A tryptophan on a short helix marks this site on NADH-quinone oxidoreductase subunit C, beside a run of nonpolar side chains and a set of strands that carry both polar and nonpolar residues. The starting design is a minibinder of 91 residues that meets it with two helices and a long terminal loop. Every structure and binding outcome here is a computational prediction, and none comes from an assay.

Target sequence: MAELYKIQNFVAIEPAQLIEKVQDLKAEGYRLGQACCTKVSEGFEIIYSFDKDHTLLNLKLSIPEEEEIMSITGVYWPAFIYENEMQDLFGVKFKHMALNYGGNFFKVSKATPWNPKD

Starting binder sequence: HHPDAEEELREYLGKIIEEIRERIDDDDLDEYLQELFDRIEEAYENGDYDEALRLIVQWYFYYNKYYFPPYRKYRNNPGIEIIDPEFRFPR

Predicted structure:
């Protein structure tokens, strides 16, 4: 059987567009399925993944390491799980995160282990 | 323990529980995820919001591992230690 999400759409956005775009997706009936972060040379690439009717839409944004990004927890409540993960593991800085555990959401062996500075 | 902070947690957990219910209704998920959801609901109804939240996190990590393939395709930091989904909340 082929994968449920055979086609993955990627939409690159600027960080300033994030809240408006996720509000539009919520109104269109998209659910938040996943979010992830990748450390890159100039900061982070963050992907918020949404699904509707087995169609996958990925919002991709790039931020400098020290820049704050607006949390989407005000629109999609489950995002707090992933945003706390990004904060704990990478040190991503979120503004207005609901249920913000301040870097203490996971038990980790060292601070921000997925953003090594060695 | 601040009463307003606990009430806010209760409200957010309730909204998340509704979203999990919708996924269970829509996606025909396996018995493990349904049993885990039953435990989430029980903890929530009993006012054990720390346990409910812990189980919610387990629910989403399992769901993403087996039912939402992009999670595995877009995590590309191998070799860094990560905490198992059964982690504990900070004190």
């Amino acid at each position: 059987m082929a994968e449920l999400y055979k086609i993955q759409n990627f939409v690159a956005i600027e960080p300033a567009q994030l809240i408006e775009k996720v509000q539009d997706l919520k109104a269109e009936g998209y659910r938040l399925g996943q979010a992830c972060c990748t450390k890159v040379s100039e900061g982070f690439e963050i992907i918020y993944s949404f699904d509707k009717d087995h169609t996958l839409l990925n919002l991709k944004l790039s931020i400098p390491e020290e820049e704050e990004i607006m949390s989407i927890t005000g629109v999609y409540w489950p995002a707090f799980i992933y945003e706390n993960e990004m904060q704990d593991l990478f040190g991503v800085k979120f503004k207005h995160m609901a249920l913000n555990y301040g870097g203490n959401f996971f038990k980790v062996s060292k601070a921000t282990p997925w953003n090594p500075k060695d | 323990h601040h009463p307003d902070a606990e009430e806010e947690l209760r409200e957010y957990l309730g909204k998340i529980i509704e979203e999990i219910r919708e996924r269970i209704d829509d996606d025909d998920l396996d018995e493990y995820l349904q049993e885990l959801f039953d435990r989430i609901e029980e903890a929530y109804e009993n006012g054990d919001y720390d346990e409910a939240l812990r189980l919610i996190v387990q629910w989403y990590f399992y769901y993403n591992k087996y039912y939402f393939p992009p999670y595995r395709k877009y995590r590309n930091n191998p070799g860094i230690e990560i905490i198992d989904p059964e982690f504990r909340f900070p004190r």

Each candidate is compared with the parent sequence, the best design up to that point.

## Candidate 1: positions 19, 26, 75 and 87

The edits are aspartate in place of Glu19, proline in place of Asp26, glycine in place of Arg75 and aspartate in place of Phe87. What they do is reduce predicted binding. Asp19 settles against the target's Pro78, but the binder shifts, giving up salt bridges to target Arg31 and Asp51 and the Phe87 contact with target Phe105. No single edit can be blamed.

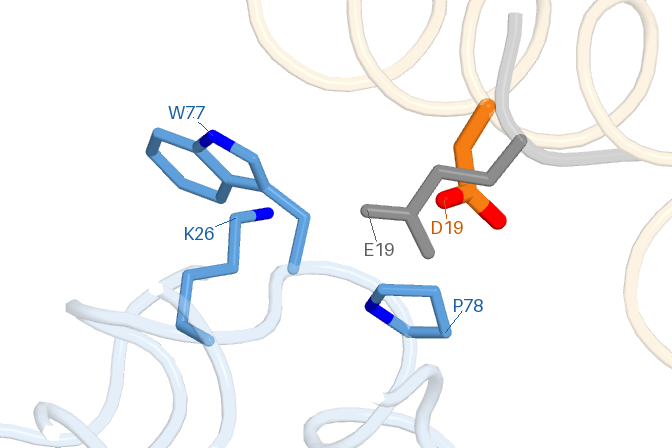
Aspartate in place of Glu19, with the old side chain gray, the new one orange and target Lys26, Trp77 and Pro78 blue. Dashes in these pictures mark polar contacts in a single prediction; the text follows the consensus of the predictions, so the two can differ.

## Candidate 2: position 15

All told, the variant with glutamine in place of Lys15 is predicted to bind about as well as the parent sequence. Both side chains lie against the target's Trp77. Glutamine adds a hydrogen bond there without evident benefit and is not kept.

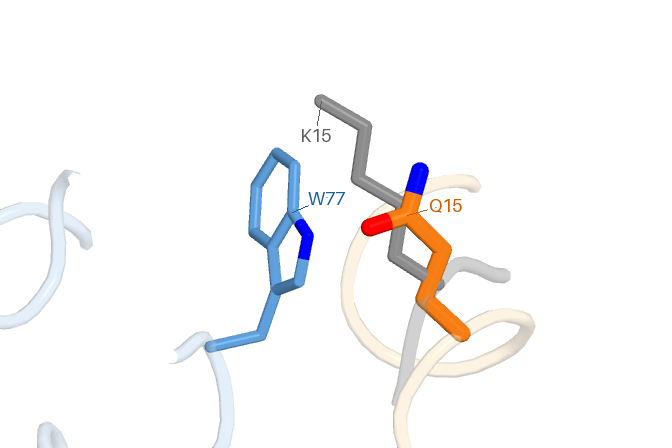
Glutamine in place of Lys15, beside target Trp77.

## Candidate 3: positions 12 and 90

From what the model says, asparagine in place of Tyr12 with phenylalanine in place of Pro90 likely enhances binding. Tyrosine spans the target's Trp77, Ala98 and Leu99, whereas the smaller asparagine touches only Trp77. Phe90 loses proline's contacts with target Tyr101 and Phe105. Elsewhere, binder Glu19 reaches target Arg31 and binder Asn64 hydrogen bonds to target Gln34, so the benefit may be indirect. Both edits enter the parent sequence.

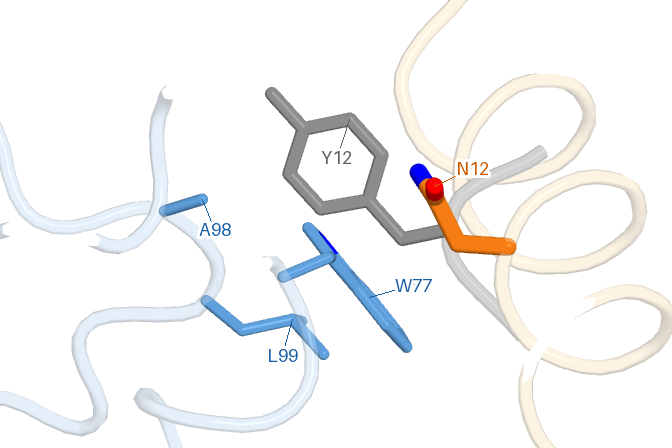
Asparagine in place of Tyr12, with target Trp77, Ala98 and Leu99.

## Candidate 4: positions 12 and 53

The model says alanine in place of both Asn12 and Leu53 leaves the interface about as strong as before. Ala12 still touches the target's Trp77, but Ala53, in helix 3, loses leucine's hold on target Phe80 and Leu99. The binder moves, and new helix 1 contacts with Trp77 and Leu99 may compensate. Neither edit is kept.

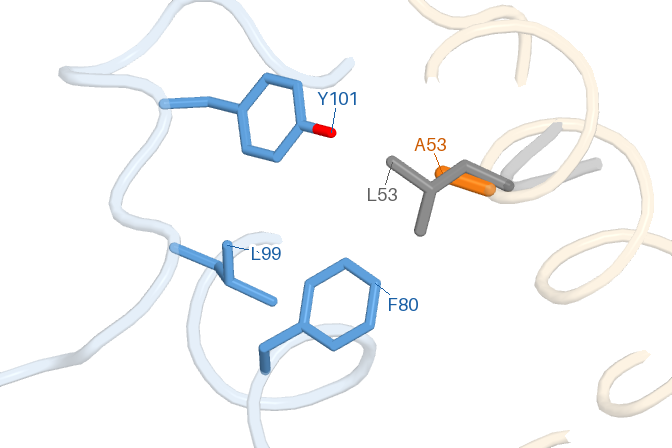
Alanine in place of Leu53, with target Phe80, Leu99 and Tyr101.

## Candidate 5: positions 26, 61, 67 and 81

With glutamate in place of Asp26, leucine in place of Phe61, lysine in place of Tyr67 and arginine in place of Glu81, the binder is expected to lose much affinity. Positions 26 and 67 keep their partners, and Arg81 gains some. Leu61, however, loses the ring's contacts with target Ile81, Glu85 and Phe106, making it the likeliest cause.

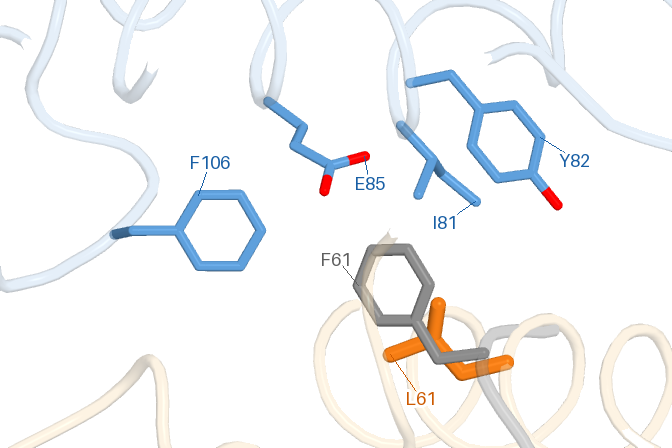
Leucine in place of Phe61, with target Ile81, Tyr82, Glu85 and Phe106.

## Candidate 6: positions 64, 68, 75 and 89

This candidate puts glycine in place of Asn64, proline in place of both Phe68 and Arg75, and valine in place of Phe89. Their net effect is to reduce predicted binding. Phe68 covers the target's Tyr5, Gly33, Gln34, Ser49 and Leu56, while proline reaches only Tyr5. Gly64 drops the hydrogen bond to target Tyr82, and Val89 largely abandons target Tyr101 and Phe105. Any of these losses could matter.

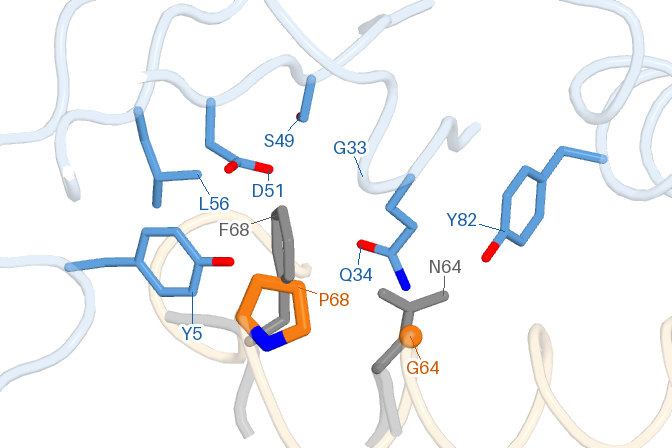
Proline in place of Phe68 and glycine in place of Asn64, with target residues including Tyr5, Gln34, Leu56 and Tyr82.

## Candidate 7: positions 23, 79, 88 and 90

Here phenylalanine stands in place of Arg23, proline in place of Gly79, and asparagine in place of both Arg88 and Phe90. Overall, the variant is predicted to bind far more weakly. Despite lying against the target's like-charged Arg31, binder Arg23 hydrogen bonds to the backbone of target Leu32 and pairs with target Asp51. Phenylalanine keeps only the packing. The edited loop positions have little contact to lose, which points toward position 23.

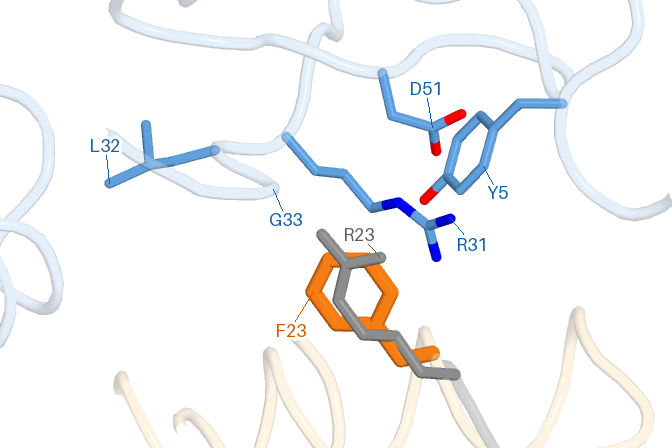
Phenylalanine in place of Arg23, with target residues including Arg31, Leu32 and Asp51.

## Candidate 8: position 57

According to the model, serine in place of Val57 likely diminishes binding sharply. Valine, in helix 3, sits against the target's Ile81 and Phe105. Serine only grazes them, and the binder shifts. A small polar side chain probably cannot fill this nonpolar patch.

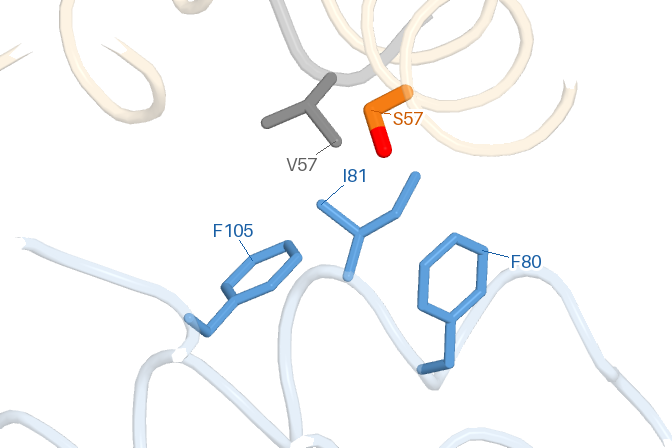
Serine in place of Val57, with target Phe80, Ile81 and Phe105.

## Candidate 9: positions 19 and 77

The model says lysine in place of Glu19 with glutamine in place of Asn77 greatly weakens the interface. Gln77 picks up the target's Thr38, but Lys19 loses glutamate's contact with target Arg31. Putting a positive charge near that arginine plausibly contributes to the binder's change in position.

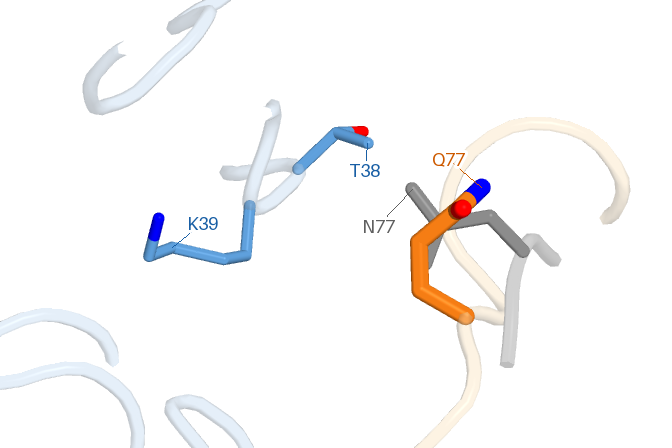
Glutamine in place of Asn77, with target Thr38 and Lys39.

## Candidate 10: positions 9, 12, 61 and 75

A variant with arginine in place of Leu9, histidine in place of Asn12, and methionine in place of both Phe61 and Arg75 is expected to lose considerable affinity. Arg9 leaves the target's Trp77, while His12 extends to target Ala98 and Leu99. Met61, like leucine earlier, finds no lasting contact, suggesting that a flexible nonpolar chain is a poor substitute for the ring.

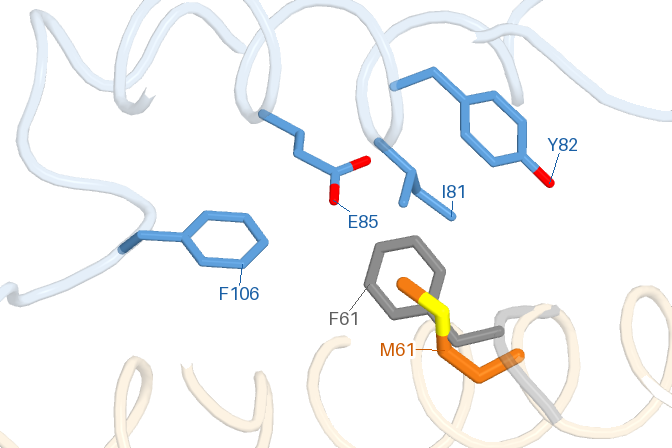
Methionine in place of Phe61, with target Ile81, Tyr82, Glu85 and Phe106.

## Candidate 11: positions 27, 72, 74 and 82

The edits are tyrosine in place of Asp27, proline in place of Arg72, arginine in place of Tyr74 and glutamate in place of Ile82. What they do together is boost predicted binding. Like aspartate, Tyr27 touches the target's Leu4 and His54, but the longer side chain also hydrogen bonds to target Arg31 and Asp51. In the loop, Pro72 meets target Phe10, Arg74 has no stable partner, and Glu82 gives up target Trp114. Tyrosine is a plausible source of the gain, though it is not tested alone. All four edits are carried forward.

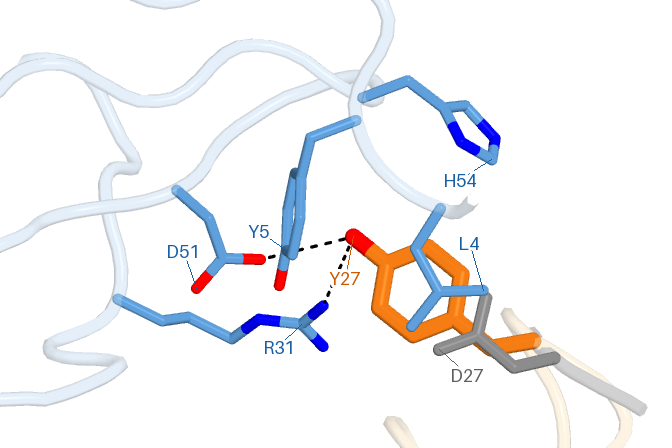
Tyrosine in place of Asp27, with target Leu4, Tyr5, Arg31, Asp51 and His54.

## Candidate 12: positions 23, 57, 76 and 84

This variant has glycine in place of Arg23, isoleucine in place of Val57, glutamine in place of Asn76 and asparagine in place of Asp84. All told, its computed binding is far weaker. Ile57 retains valine's partners, and both loop edits add contacts. Gly23 forfeits the bonds to target Leu32 and Asp51, a loss that probably outweighs those additions.

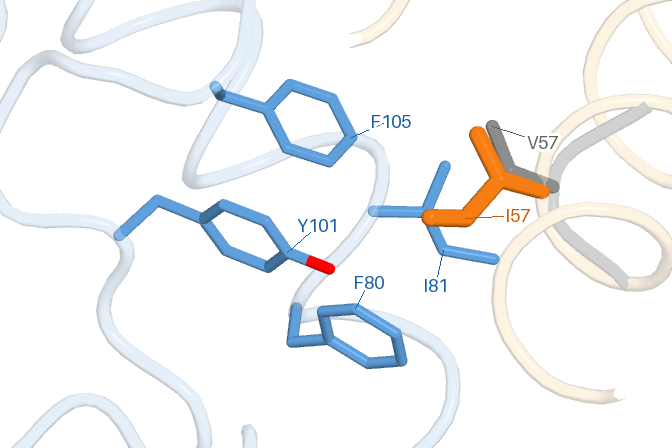
Isoleucine in place of Val57, with target Phe80, Ile81, Tyr101 and Phe105.

## Candidate 13: position 16

From what the model says, threonine in place of Ile16 likely enhances binding. This helix 1 position keeps the target's Trp77 but releases its Pro78, which binder Tyr60 now touches. Binder Tyr27 trades its hydrogen bond with target Arg31 for one with the backbone of target His54, and binder Arg23 loses its salt bridge to target Asp51. The smaller side chain may let other residues settle better, though the local contacts do not explain the gain. Thr16 joins the parent sequence.

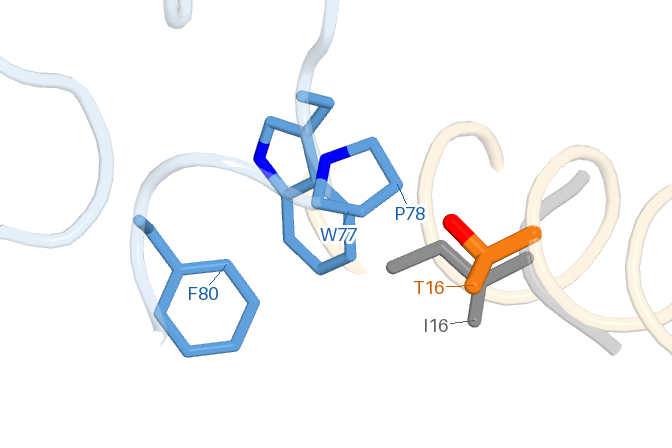
Threonine in place of Ile16, with target Trp77, Pro78 and Phe80.

## Candidate 14: position 57

The model says serine in place of Val57, now in the updated parent sequence, weakens the interface. Serine keeps the target's Ile81 but loses its Phe105, and the binder shifts. Seeing a penalty in two backgrounds supports the need for a nonpolar side chain here.

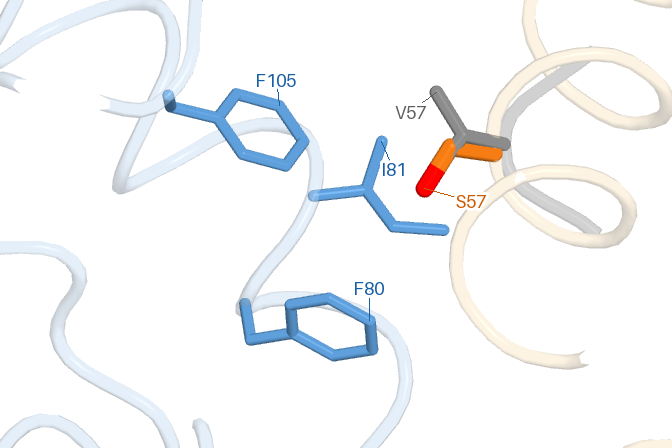
Serine in place of Val57, beside target Phe80, Ile81 and Phe105.

## Candidate 15: position 81

With proline in place of Glu81, the binder is expected to lose affinity. Glutamate has no lasting target contact, and proline gains one with target Phe106. However, binder Arg74 loses the salt bridge it now makes with target Glu85, and binder Asn77 leaves target Trp114. Proline's restricted backbone may rearrange the loop unfavorably.

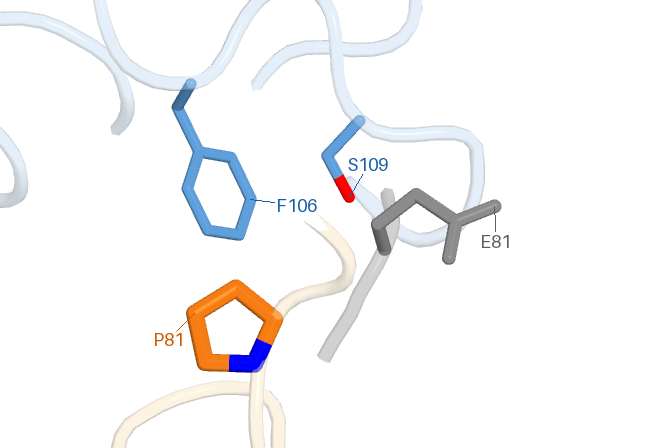
Proline in place of Glu81, with target Phe106 and Ser109.

## Candidate 16: position 12

What leucine in place of Asn12 does is sharply reduce predicted binding. Leucine keeps the target's Trp77 and adds its Ala98 and Leu99, as tyrosine and histidine do. Meanwhile binder Leu9, Leu13 and Thr16 all lose Trp77. Bulk at position 12 may pry its neighbors off the tryptophan, which would fit the better showing of designs with asparagine or alanine.

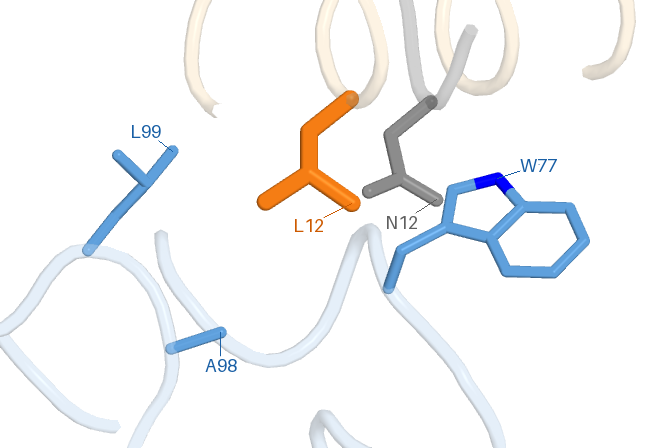
Leucine in place of Asn12, with target Trp77, Ala98 and Leu99.

## Candidate 17: positions 23 and 53

Overall, the variant with methionine in place of Arg23 and phenylalanine in place of Leu53 is predicted to bind much more weakly. Methionine rests on the target's Arg31 but cannot donate a hydrogen bond to its Leu32 backbone. Leu53 touches target Trp77, Phe80 and Leu99, whereas phenylalanine meets only Phe80. Either edit could be responsible.

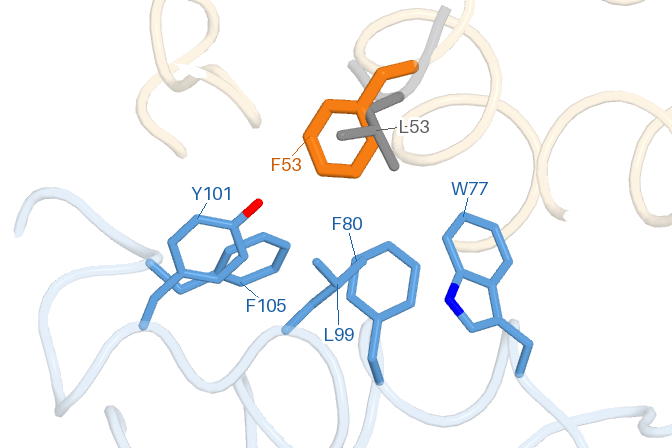
Phenylalanine in place of Leu53, with target residues including Trp77, Phe80 and Leu99.

## Candidate 18: positions 26, 61, 63 and 85

The edits are serine in place of Asp26, proline in place of Phe61, tryptophan in place of Tyr63 and valine in place of Pro85. By the model's account, they likely diminish binding greatly. Ser26 loses the salt bridge to target Arg31, and Trp63 the hydrogen bond to target Tyr5. Pro61 gives up target Ile81 and Phe106 and may distort helix 3. These effects cannot be separated.

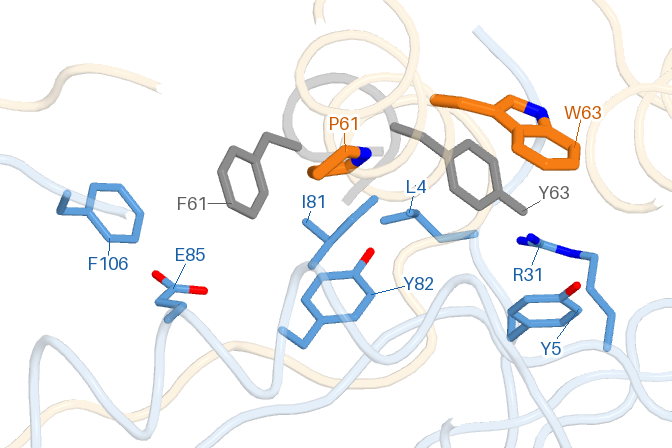
Proline in place of Phe61 and tryptophan in place of Tyr63, with target residues including Tyr5, Arg31, Ile81 and Phe106.

## The resulting design

The best design is candidate 13, predicted to bind far better than the start, with a confidently modelled interface. It carries Asn12, Thr16, Tyr27, Pro72, Arg74, Glu82 and Phe90.

Final binder sequence: HHPDAEEELRENLGKTIEEIRERIDDYDLDEYLQELFDRIEEAYENGDYDEALRLIVQWYFYYNKYYFPPYPKRRNNPGIEEIDPEFRFFR

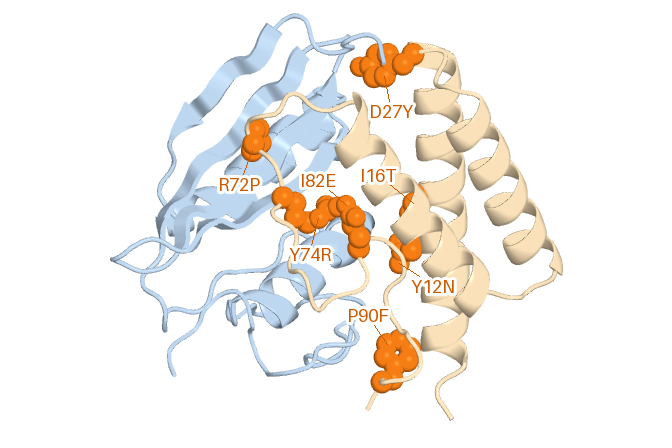
The final complex, with the target pale blue, the binder pale orange and side chains that differ from the start as orange spheres.

## What the target wants

The predictions favor a nonpolar face on helix 3, with binder Val57 and Phe61 covering target Ile81, Phe105 and Phe106, followed by binder Phe68 lying across the target's strands. Against target Trp77, they favor compact side chains on helix 1, namely Asn12 and Thr16. Around target Arg31, they favor acidic residues at binder positions 19 and 26, Arg23 bonded to the backbone of target Leu32, and Tyr27 reaching target Asp51 and His54. The preferences at 12, 16 and 57 rest on single edits, while the others are inferred from combinations.

The predictions argue against bulk at binder position 12, lysine at 19, removal of Arg23, serine at 57, loss of the ring at 61 and proline at 81. They favor preserving the helical contacts over adding new ones in the loop, whose extra contacts repeatedly fail to offset losses elsewhere.